Nanobody variants against a Prevotella DUF4252 protein

Target, the DUF4252 domain-containing protein of Prevotella sp. oral taxon 376: MKTVMTIATLFLWWTMPSFAQKDLQIGQAFERFGRSKGCKLVVLNDAELKGYRLRVYKALTYKRLSGEVSEYLKADRKKARKIREVVAEGRITSGYYQMPSSQKGINRYILFANETDQSGALIYIEGTLESDDILKLCYGKR

Starting nanobody: QVQLVESGGGLVQAEGSLRLSCLVSGDIPILFILGWYRQAPGKQREFVARIITDDGIDYADSVRGRFTISKDNSKKTLYLQMGSLQPEDTAVYYCRLNPFGVYWGQGTQVTVSS

Modelled complex:
Amino acid sequence: MKTVMTIATLFLWWTMPSFAQKDLQIGQAFERFGRSKGCKLVVLNDAELKGYRLRVYKALTYKRLSGEVSEYLKADRKKARKIREVVAEGRITSGYYQMPSSQKGINRYILFANETDQSGALIYIEGTLESDDILKLCYGKR
Amino acid sequence: QVQLVESGGGLVQAEGSLRLSCLVSGDIPILFILGWYRQAPGKQREFVARIITDDGIDYADSVRGRFTISKDNSKKTLYLQMGSLQPEDTAVYYCRLNPFGVYWGQGTQVTVSS
């Protein structure tokens, strides 16, 4: 009896780690590739990075998968406000997007960077930081 | 806003070792792919080794087991420890940072004599 309750509680926690991204396709990318060989997923909640408080931070690093990861990002990009896209070597090499948020005072961001051999990283950030703060995190200003 | 300065190249005999450094000016972003590429005369620039954020390390097959990439966050420096060097490793070695622009250093020459 008690063992069943414990298992159900852990299962429910695992099925809910992406509440902040349920409406975003990249949530499926984190779930699908988070335990894949050659990939690593880091999830931090209520974290501080470079003086900014983040409610959610998810970072997926991958090898030879940027094409598959980008398919999940495609639909999310259509709904995004584009902060920056970097074009180099004839392709988009990185992108920084603000996603709509239904939670007052909470902003949501997607960052990616890819190499020509399809290695790369995908980052989701959620918190009170604004788009200018994302640029400071990305360019390391002071 | 970010500049990359390589050092540590030089002339070395086959089977020798060198350590390359790449000093990163400015803060390293939270999303980064930082690594080494090389270009031999008359050839295309090719991948050597990279670090993806803090977790992913990747090597070209031709250098795996001989080269070691590392970084020192306190010194903002990327390293490439090159061992068992062969004449085929002769090239200009470049440091590269992605994202927020693709940044390249000016390169450092490595020459391996037989």

The site spanned the target's strands and neighbouring loops, with a hydrophobic patch around L111, A113 and I123 beside acidic E115 and D117. Numbering is sequential along each chain, not by antibody convention. Every binding outcome here is a prediction from a modelled structure, not a measurement. Each variant swapped nanobody residues in the incumbent, the best design so far.

The first variant combined R50H and D58T. R50 had a salt bridge to target D117 and a hydrogen bond to S119, while D58 lay against target K63, near D117. Predicted affinity decreased sharply, and no reliable pose emerged. Histidine probably lacked arginine's reach and charge, though neither swap was tested alone.

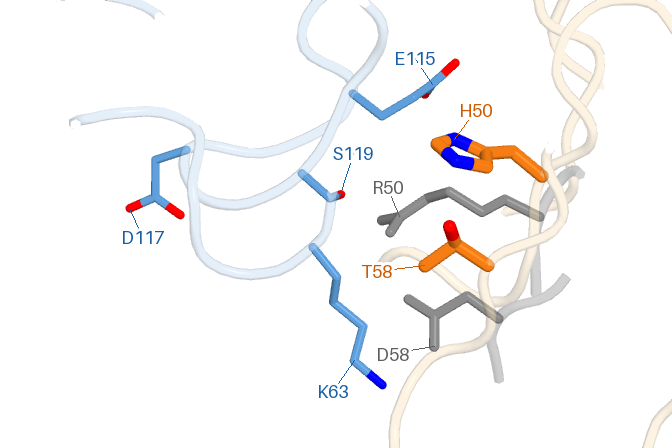
R50H and D58T near target K63, D117 and S119, with old side chains gray, new ones orange and target residues blue. Here and below, any dashes link polar atoms that lie close in one sampled model; the text goes by what most predictions agree on, which may be fewer bonds.

N98L and F100L changed CDR3, where N98 hydrogen-bonded to target E115 and the N114 backbone, and F100 touched target Y96, C138 and Y139. This was expected to be a much weaker binder. Its placement was uncertain, but a leucine side chain cannot replace asparagine's hydrogen bonds.

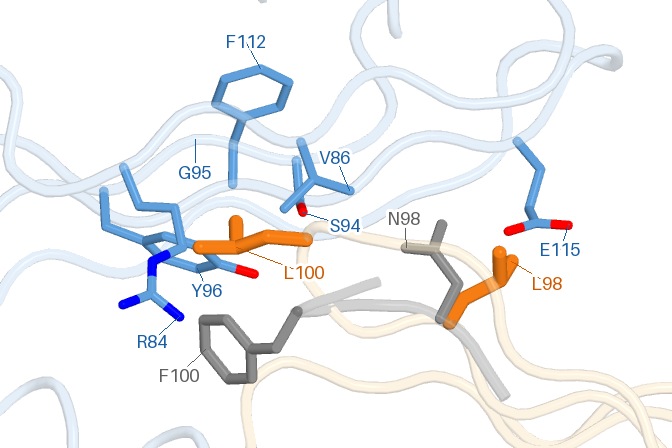
N98L and F100L overlaid on the earlier pose, near target Y96 and E115.

Next, F100L came with I52T, at a CDR2 residue resting on target T61. The modelled interface deteriorated badly. Without a dependable pose, the loss could not be assigned to either swap.

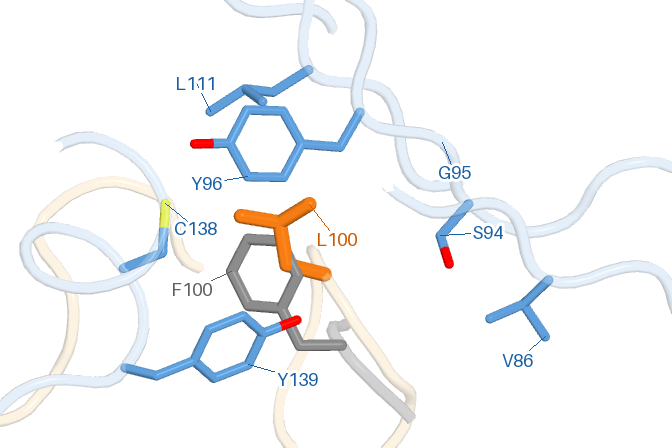
F100L near target Y96, C138 and Y139.

Pairing F100L with N98M again replaced the hydrogen-bonding partner of target N114 and E115. Predicted affinity fell steeply, leaving the pose unresolved. Methionine, like leucine, may have been a poor substitute for a polar amide.

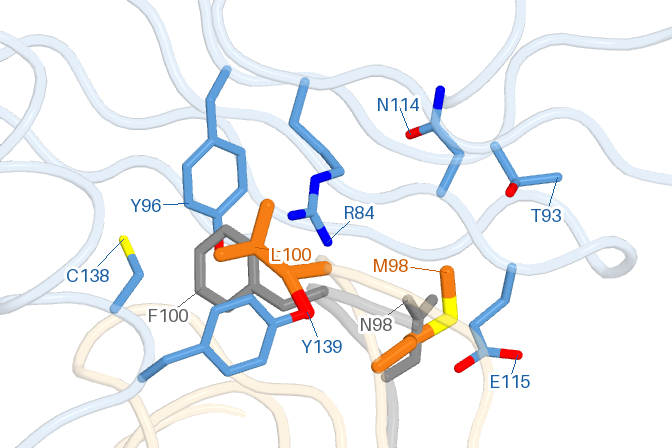
N98M and F100L near target Y96, N114 and E115.

F100L was then combined with D55G, removing a CDR2 side chain that lay against target K40. Predicted affinity hardly changed, and the starting design remained the incumbent. G55 only grazed K40, nanobody D54 gained a backbone hydrogen bond to it, and L100 met target R84, V86, S94, Y96 and Y139. Leucine's tolerance here suggested that the swaps at 52 and 98 drove the earlier losses, unless D55G was compensating.

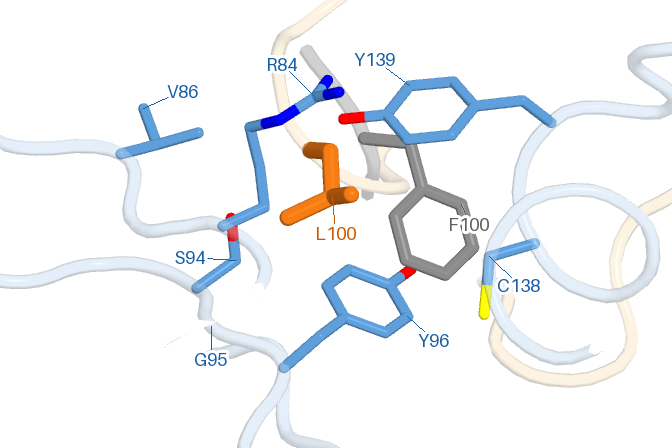
F100L near target R84, V86, S94 and Y96.

T53V and D55F altered a threonine that brushed target A121 and the aspartate beside target K40. The modelled interface improved, and this variant became the incumbent. V53 reached target I123, while F55 spread over K40, V42, A59 and T61. Covering more nonpolar strand surface probably helped, though the swaps' shares were not separated.

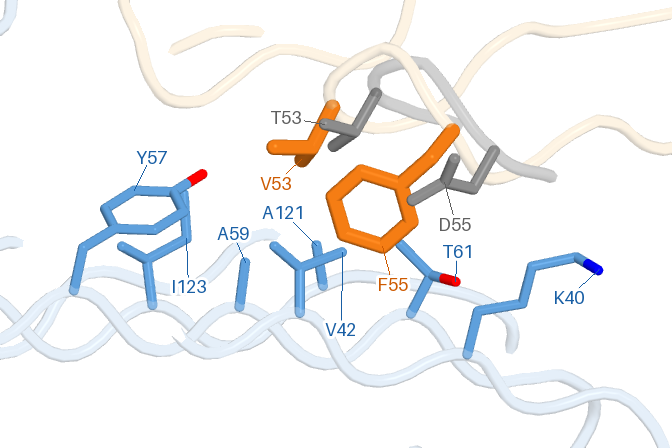
T53V and D55F near target K40, V42, A59, T61 and I123.

I30V shortened a CDR1 residue touching target L49 and L137, and D54Y enlarged one that skimmed target Y139. The result was expected to be a far weaker binder and could not be placed reliably. Lost hydrophobic contact or added bulk could have been responsible.

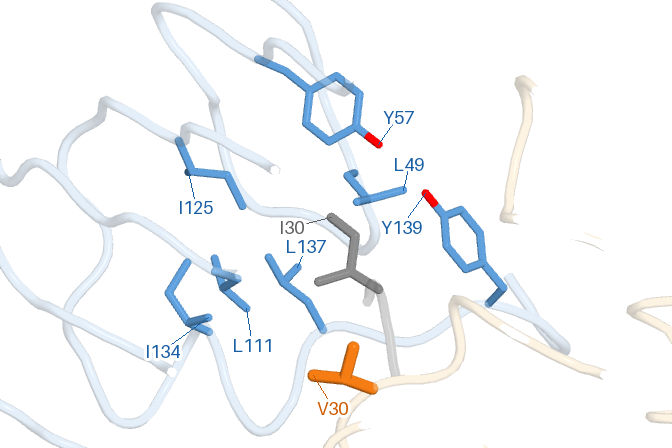
I30V overlaid on the earlier pose, near target L49 and L137.

D54F and G56Y put rings at positions that had scarcely reached target Y139 and T61, respectively. Predicted affinity decreased greatly. The nanobody sat differently, with F54 against target L49, Y57, I125, I134 and L137, and Y56 against K40, V42 and T61. The rings may not have fitted the previous arrangement, and their new contacts did not make up for leaving it.

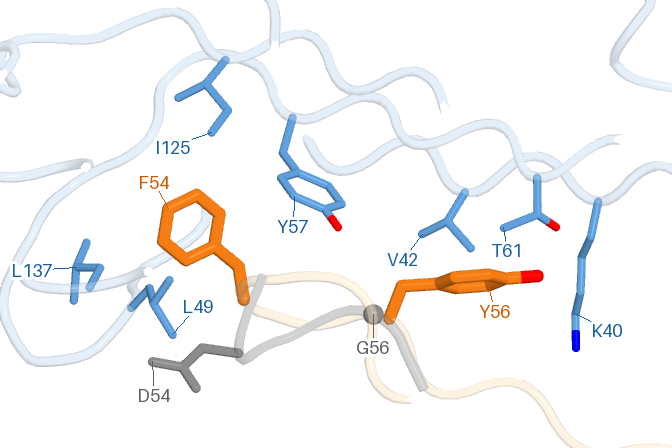
D54F and G56Y near target L49, Y57 and T61, with the old binder overlaid on the new pose.

F100W enlarged a ring that by then lay against target R84, G95, Y96 and L111. Predicted affinity increased, and the swap was kept. W100 retained those partners and added target S94 and L135, while nanobody N73 met target Y139. The broader indole probably filled this space more completely.

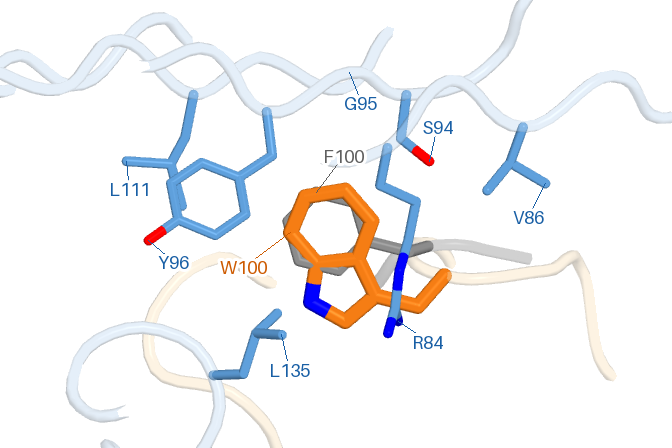
F100W near target R84, S94, Y96, L111 and L135.

R50L and I52L replaced the arginine bonded to target D117 and S119 and the isoleucine on target T61. The modelled interface deteriorated severely. L52 still touched T61 and added G120, but L50 merely rested against target E115. As with R50H, losing arginine beside an acidic patch was the likeliest cause.

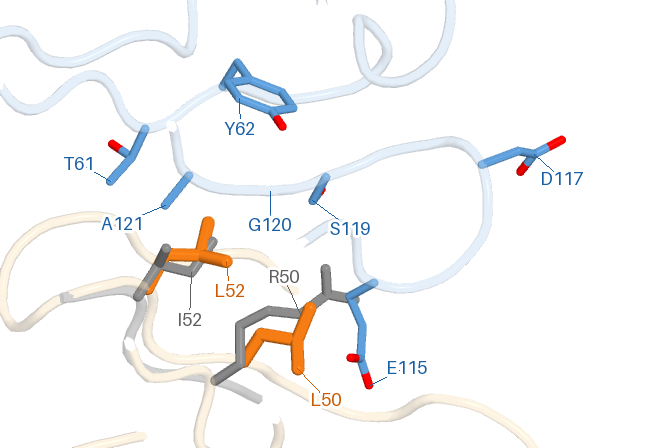
R50L and I52L near target T61, E115, D117 and S119.

I28M came with G101I. I28 shared a backbone-to-backbone hydrogen bond with target Y139, and G101 lightly contacted target V86 and S94. A much weaker binder was predicted, with no trustworthy pose. Either disturbing CDR1 or crowding the glycine's position might explain it.

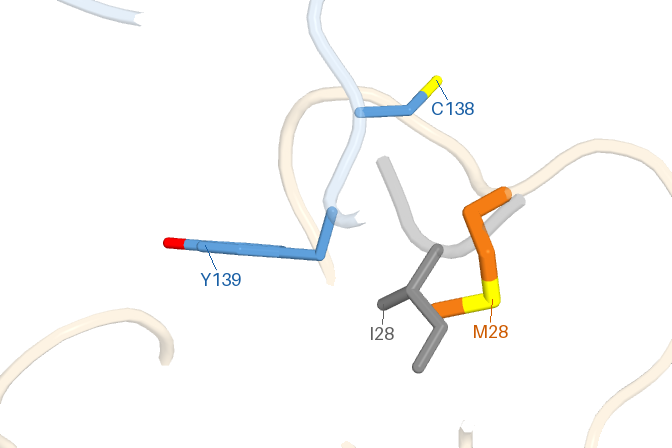
I28M overlaid on the earlier pose, near target C138 and Y139.

D54K and F55P changed adjacent residues. In this incumbent, D54 hydrogen-bonded to target Y139, while F55 covered its strand patch and made a backbone hydrogen bond to target K40. Predicted affinity dropped sharply, and the placement was uncertain. Proline lacks both an aromatic ring and a backbone NH, though the charge reversal may also have mattered.

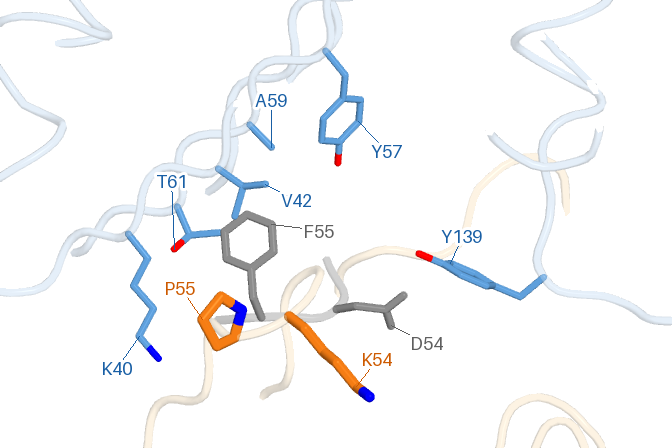
D54K and F55P overlaid on the earlier pose, near target K40, V42 and Y139.

I28F alone revisited the backbone partner of target Y139. The modelled interface deteriorated greatly. F28 made only glancing contact with target C138 and Y139, and nanobody I30 lost target L49. The backbone bond was gone, suggesting that isoleucine's branched shape had helped position CDR1.

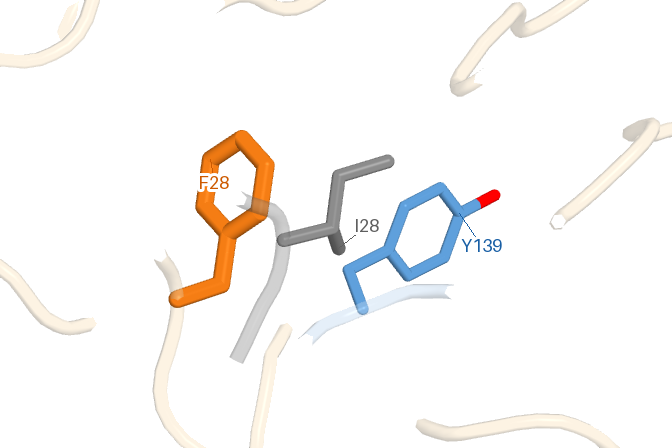
I28F near target Y139.

G56S and P99S replaced a glycine just reaching target T61 and a proline against target S94 and A113. This variant was expected to be a stronger binder and became the incumbent. S56 settled on T61, and S99 made backbone hydrogen bonds to target S94 and Y96. W100 gained backbone bonds to target R84 and Y96 but lost L111. Removing proline plausibly freed CDR3 to bond along the strands, although G56S may have contributed.

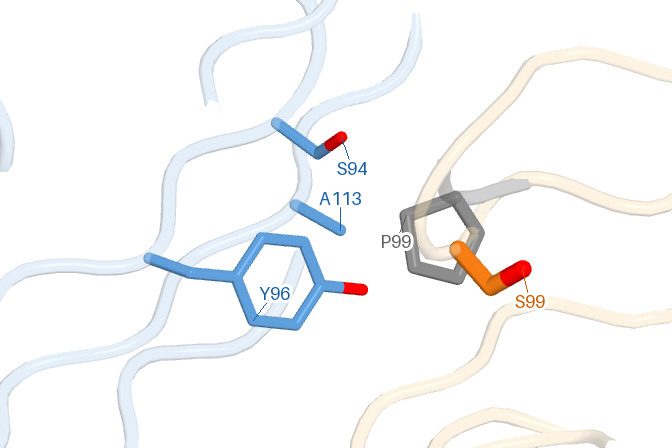
P99S near target S94, Y96 and A113.

D54L replaced an aspartate that now had only marginal contact with target Y139. Predicted affinity decreased steeply, and no credible pose was found. The contacts did not explain this; aspartate may have supported the shape of CDR2.

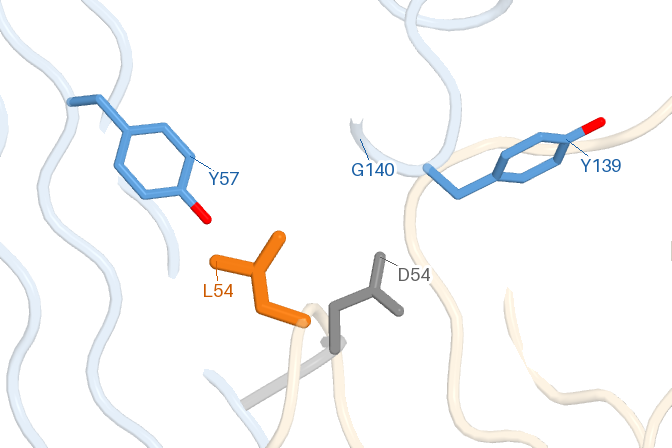
D54L overlaid on the earlier pose, near target Y57, Y139 and G140.

The best design carried T53V, D55F, G56S, P99S and F100W, and was expected to be a far stronger binder than the start, with a confidently modelled interface.

Final nanobody: QVQLVESGGGLVQAEGSLRLSCLVSGDIPILFILGWYRQAPGKQREFVARIIVDFSIDYADSVRGRFTISKDNSKKTLYLQMGSLQPEDTAVYYCRLNSWGVYWGQGTQVTVSS

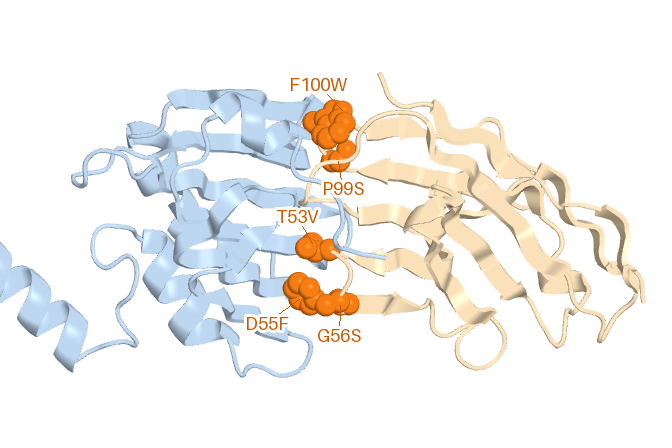
The final complex, with the target pale blue, the nanobody pale orange and side chains differing from the start as orange spheres.

Overall, the predictions favored hydrophobic nanobody residues at 28, 30 and 31, against target Y139, L137 and the patch around L111. They favored phenylalanine at 55 over target V42 and A59, tryptophan at 100 against target R84, Y96 and L135, and serines at 56 and 99, introduced together. The target's acidic E115 and D117 were matched by nanobody arginines at 50 and 96 and hydrogen bonds from Y37 and N98, though positions 31, 37 and 96 were never varied.

The clearest swaps to avoid were I28F and D54L, each costly alone in the models. Every variant replacing nanobody D54 fared far worse, as did those replacing R50, I52 or N98, although these three were only changed alongside another residue.